The site on this target, a DUF4116 domain-containing protein from unclassified Bacteroidota, poses a problem in mixed chemistry. Leucine and isoleucine side chains lie among lysines and acidic residues, so a binder has to cover greasy surface while accommodating charges of both signs.

Target sequence: MQNKKSIKRKELYHYPTKIILAAIEAVDGNVKFHKWLLNSEYPELAALVSAIRHDVDAFNWLMKNNFSQLAAFSNAVDDEEDAIKWLRVHKFNFLLVLVDAVEEKPAAIDWLIKNKLQIFIIFTKKILKLKQDQNLRYADYHTINFK

The starting design is a 75-residue minibinder that faces the site with two helices: MSEEYRELLEMLERIIREALEIARERGYDDEEIEELLFQIVYQAVTAFEAEGEITPEEAEEMESRLFRLIRRLLR

All the structures and outcomes here are computed, and none comes from an experiment. Each step makes one change to the best design so far and is compared with it.

## Step 1: E53D

What happens when binder E53, in a loop, is shortened to aspartate?

Prediction: Predicted affinity rises sharply. Both acids lie against target K18 and form a salt bridge with it. Elsewhere, binder M11 gains contact with target A22, while binder L36 leaves target I113 and binder Q39 loses its hydrogen bond to target Q118. The shorter acid may hold the lysine with less freedom of movement, though the contacts do not explain so large a gain. E53D is carried forward.

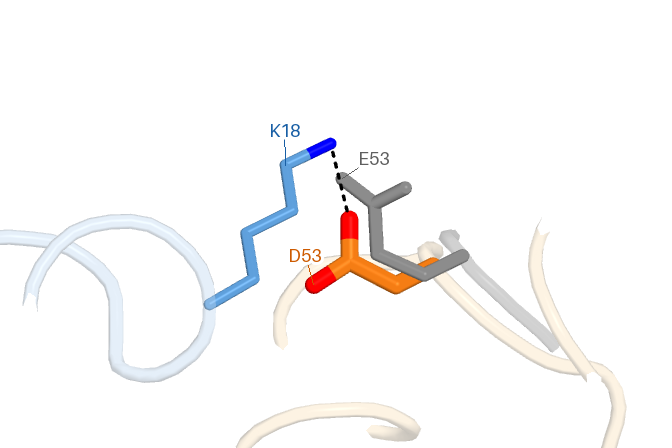
E53D beside target K18, with the old side chain in gray, the new one in orange and target residues in blue. In every panel, a dashed line is a polar contact in that particular model; the text goes by what most predictions agree on, which may be fewer bonds.

## Step 2: L36I

How does the design respond to isoleucine in place of L36, on the binder's second helix?

Prediction: The predicted effect is strongly negative. Either isomer rests against target Q118, and the only contact lost is between binder M11 and target A22. Isoleucine branches closer to the backbone and may fit this helix less comfortably, but the contacts offer no clear cause. L36 stays.

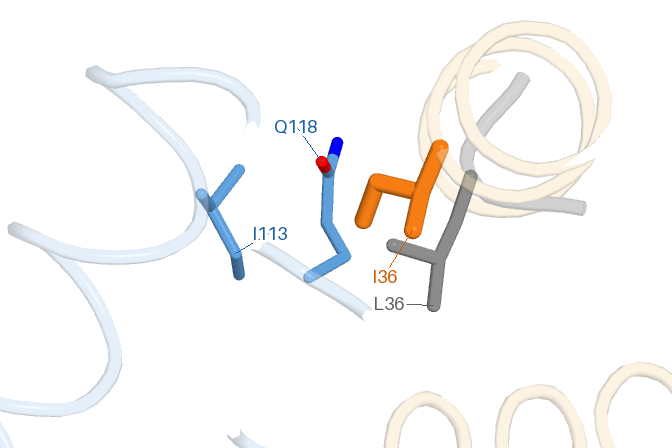
L36I with target I113 and Q118.

## Step 3: E18T

What if binder E18, on the first helix, becomes a small, neutral threonine?

Prediction: Predicted affinity rises. The glutamate touches target I122 and K126 and forms salt bridges with target K126 and K129. Threonine gives up those bridges, keeps touching I122 and K126, and hydrogen-bonds to K126. Binder A47 also meets target T17. A methyl and a hydroxyl plausibly suit this border between greasy and charged surface, and exposed salt bridges often contribute little. E18T is kept.

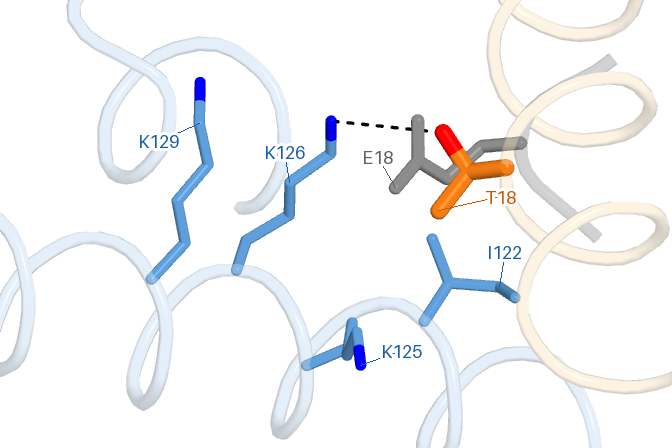
E18T among target I122, K125, K126 and K129.

## Step 4: E25D

Does it matter if the binder's E25, on the first helix, is shortened to aspartate?

Prediction: Predicted affinity is essentially unchanged. The glutamate forms a salt bridge with target K125 but also sits near the like charge of target E104. Aspartate only grazes K125 and is clear of E104. Losing an attraction and a repulsion together may roughly cancel. The binder retains E25.

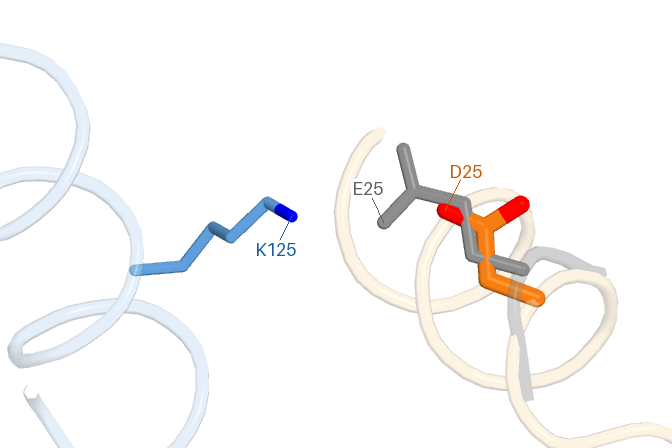
E25D next to target K125.

## Step 5: A19Q

What follows when binder A19, on the first helix, grows into a glutamine?

Prediction: Predicted affinity falls steeply. Alanine makes only light contact with target I122, whereas glutamine presses against it, and binder R14 adds contact with the target's E25. Extra contact need not help: the likely difficulty is a longer, polar side chain in a tight spot beside a hydrophobic residue. A19 stays.

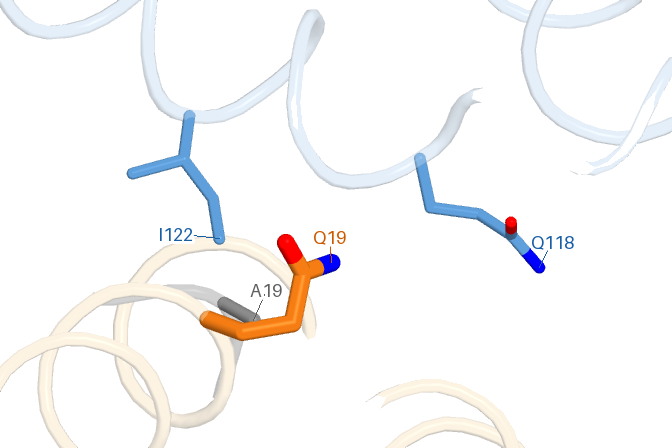
A19Q with target Q118 and I122.

## Step 6: I22P

What does proline do in place of binder I22, within the first helix?

Prediction: The change has a large negative predicted effect. Isoleucine nestles against target I121, I122 and K125, while proline keeps no consistent contact. Binder T18 also loses target I122, and binder E25 loses its bridge to target K125. Proline lacks the backbone NH that a helix needs, so helix distortion and lost hydrophobic contact may both contribute. I22 is retained.

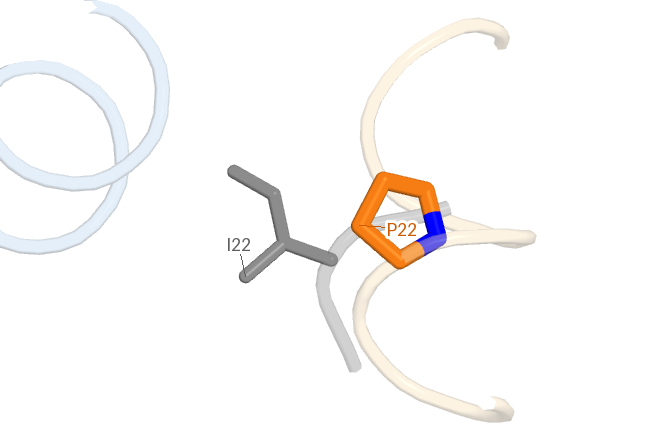
I22P, with the old binder laid onto the new pose and no target residue near enough to draw.

## Step 7: E25R

What comes of reversing the charge at the binder's E25 with arginine?

Prediction: Predicted affinity falls. The salt bridge to target K125 gives way to two positive charges side by side. Binder A47 loses contact with target T17, and binder E51 loses its hydrogen bond to that residue's backbone. Since aspartate gave up the bridge with no apparent cost, repulsion is a likelier cause than the missing bridge alone. The glutamate stays.

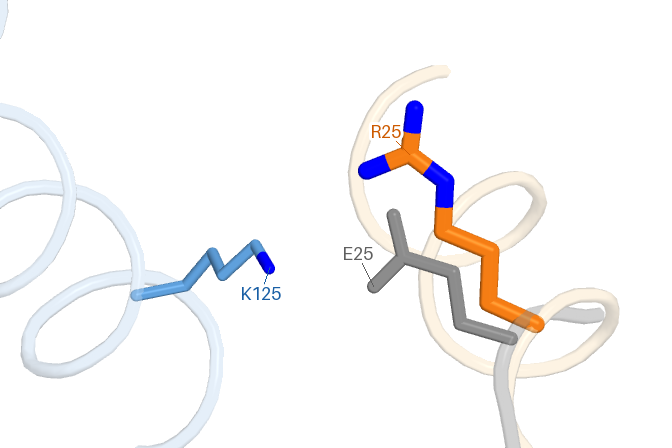
E25R next to target K125.

## Step 8: R26F

How does an aromatic phenylalanine fare in place of R26, at the end of the binder's first helix?

Prediction: The predicted effect is heavily negative. Arginine lies against target I109 and forms a salt bridge with target D110. With phenylalanine, the modelled complex is too uncertain for its contacts to be read. A ring cannot pair with D110, which is one possible reason for the loss. R26 is kept.

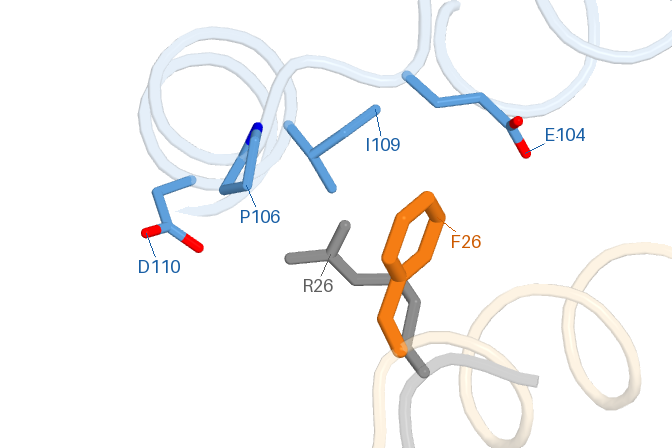
R26F with target E104, P106, I109 and D110.

## Step 9: R26N

And what if binder R26 becomes a polar asparagine?

Prediction: Predicted affinity drops a long way. Asparagine makes no lasting contact with the target, so both the I109 contact and the D110 salt bridge disappear. Polarity alone seems insufficient: arginine offers a long hydrocarbon stem for the isoleucine and a positive tip for the aspartate. R26 remains.

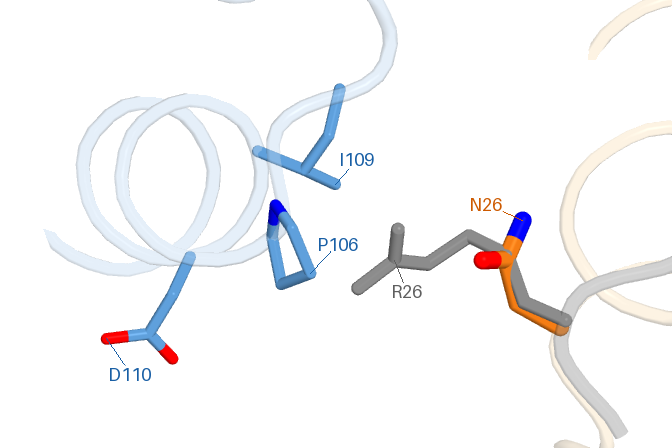
R26N with target P106, I109 and D110.

## Step 10: A47V

What is the result of enlarging binder A47, on the second helix, to valine?

Prediction: There is a large fall in predicted affinity. Alanine sits snugly against target T17, but valine merely brushes target P16, T17 and K18. Binder E51 also loses its hydrogen bond to the T17 backbone. The branched side chain probably holds the helix away from a surface that a methyl group can approach closely. A47 stays.

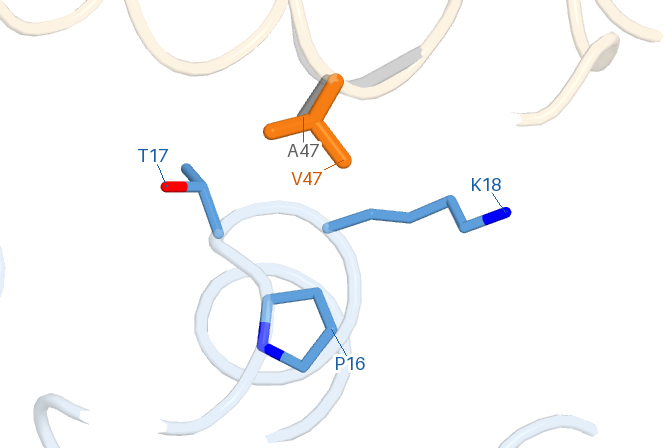
A47V near target P16, T17 and K18, with the old binder laid onto the new pose.

## Step 11: I40M

What happens if a flexible methionine replaces I40 on the binder's second helix?

Prediction: The predicted effect is neutral. Both side chains lean on target Q118. Binder Y28 gains contact with target I113, while binder L36 and A47 lose theirs with target Q118 and T17. Position 40 appears to accept either hydrophobic shape. With no clear gain, I40 is retained.

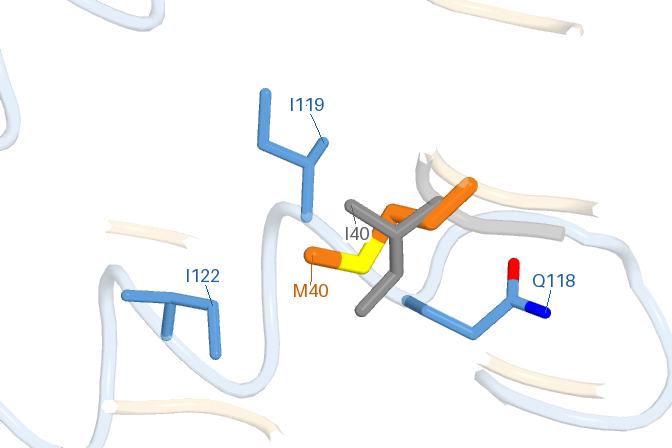
I40M with target Q118, I119 and I122.

## Step 12: Y28M

How does methionine compare with Y28, in the loop between the binder's helices?

Prediction: Predicted affinity holds about level. Tyrosine only skims target I113, and methionine has no stable contact with the target. There was apparently little to lose at this edge of the interface. Y28 stays.

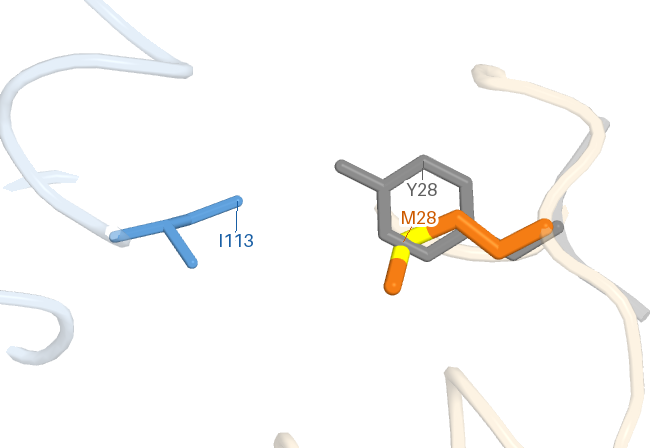
Y28M near target I113.

## Step 13: Y28F

What if binder Y28 keeps its ring and sheds its hydroxyl, becoming phenylalanine?

Prediction: Predicted affinity barely moves. Phenylalanine settles against target I113 more fully than tyrosine does. Together with the methionine result, this suggests that touching I113 from this loop counts for little either way. The tyrosine is kept.

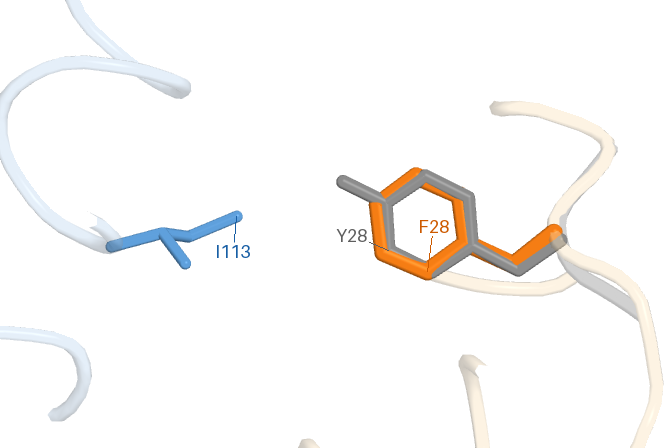
Y28F near target I113.

## Step 14: R14Q

What does a neutral glutamine do in place of R14 on the binder's first helix?

Prediction: The predicted effect is negative, and large. Arginine forms a salt bridge with the target's E25; glutamine still touches that residue but cannot pair with its charge. The bridge from binder E7 to target K32 also goes, as does the contact of binder L12 with target L21. The positive charge seems to anchor this stretch of helix. R14 stays.

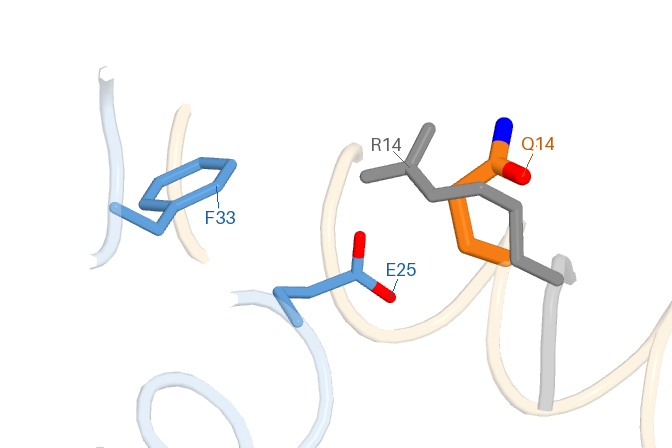
R14Q with target E25 and F33.

## Step 15: R26V

How does a compact, hydrophobic valine perform in place of binder R26?

Prediction: Predicted affinity falls sharply. The model cannot place this binder reliably, so nothing firm can be said about what replaces the contacts with target I109 and D110. Aromatic, polar and small aliphatic substitutes all fare badly here, pointing to arginine's combination of reach and charge. R26 is retained.

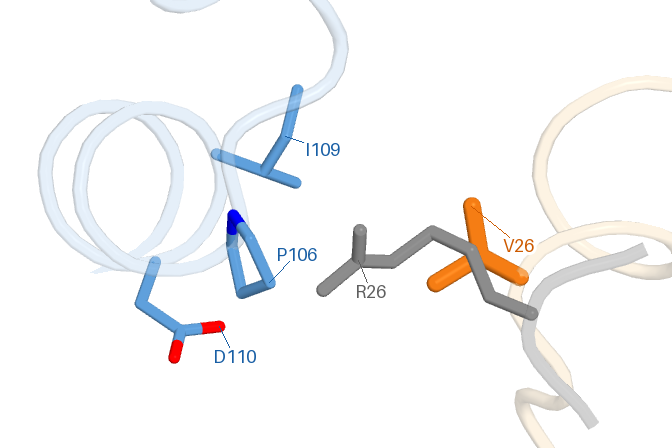
R26V with target P106, I109 and D110.

## Step 16: A44T

What follows when binder A44, on the second helix, becomes threonine?

Prediction: The predicted effect is positive. Alanine scarcely reaches target T17, whereas threonine makes good contact with target L21. Binder I15 gains target I119 and binder E51 adds a hydrogen bond to target T17, although binder L12 loses L21. The slightly larger side chain probably fills spare room beside the leucine. A44T is carried forward.

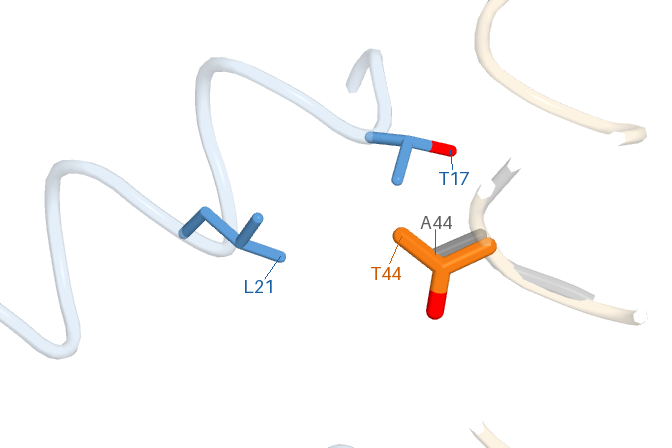
A44T with target T17 and L21.

## Step 17: I15A

What happens when binder I15, midway along the first helix, is trimmed to alanine?

Prediction: Predicted affinity stays much the same. Isoleucine touches target I24, I119 and I122, and alanine keeps only I122. Binder T18 gains target K125, while binder M11 and I22 lose target A22 and I122, respectively. Removing so much hydrophobic contact would usually be costly, and the contacts do not explain the tolerance. I15 stays.

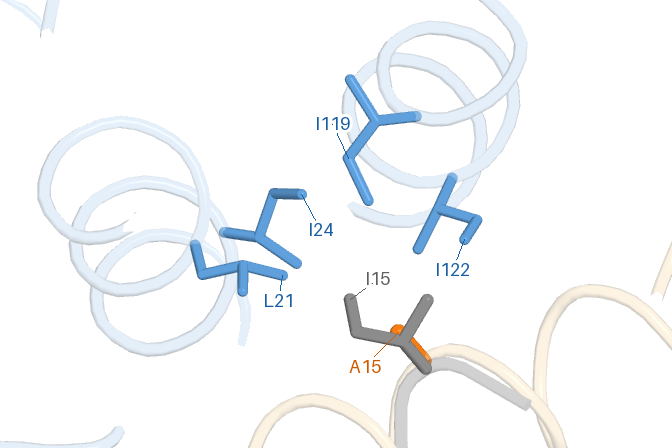
I15A among target L21, I24, I119 and I122.

## Step 18: E7M

What comes of exchanging binder E7, early in the first helix, for methionine?

Prediction: The predicted effect is negligible. The glutamate's salt bridge to target K32 is replaced by contact between methionine and the ring of target F33. Binder M11, L36 and Q43 lose contact with target A22, Q118 and K116, respectively. A hydrophobic contact may be standing in for an ionic one. E7 is kept.

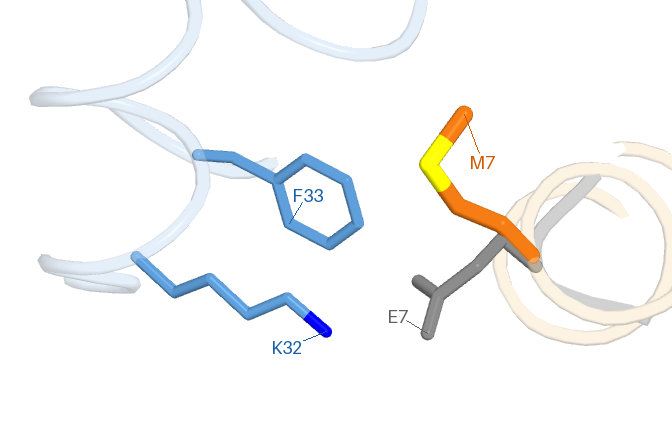
E7M with target K32 and F33.

## What this target wants from a binder

The best design overall carries E53D, E18T and A44T. Its predicted affinity is far above that of the start, and its interface is modelled with confidence.

Final sequence: MSEEYRELLEMLERIIRTALEIARERGYDDEEIEELLFQIVYQTVTAFEAEGDITPEEAEEMESRLFRLIRRLLR

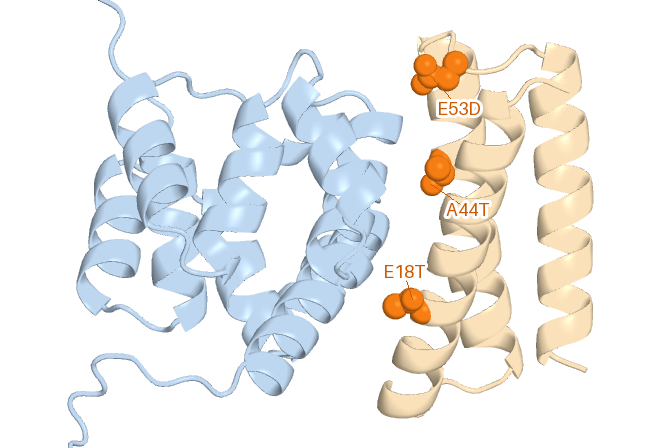
The final complex, with the target in pale blue, the binder in pale orange and the side chains that differ from the start as orange spheres.

The predictions favor arginines at binder positions 14 and 26, paired with target E25 and D110, and aspartate over glutamate at 53, against target K18. Between the arginines, they favor a hydrophobic I22 on target I121 and I122, a small A19, and threonine at 18 to meet both target I122 and K126. On the second helix, they prefer leucine at 36 by target Q118, threonine at 44 against target L21, and alanine at 47 close to target T17. Binder M11, F48 and E51 also line the modelled interface, but their importance is untested.

Binder positions 7, 15, 28 and 40 tolerate the substitutions tried, and 25 accepts either acid. The predictions argue against removing either arginine, placing a positive charge opposite target K125, putting proline at 22, adding bulk at 19 or 47, and using isoleucine at 36.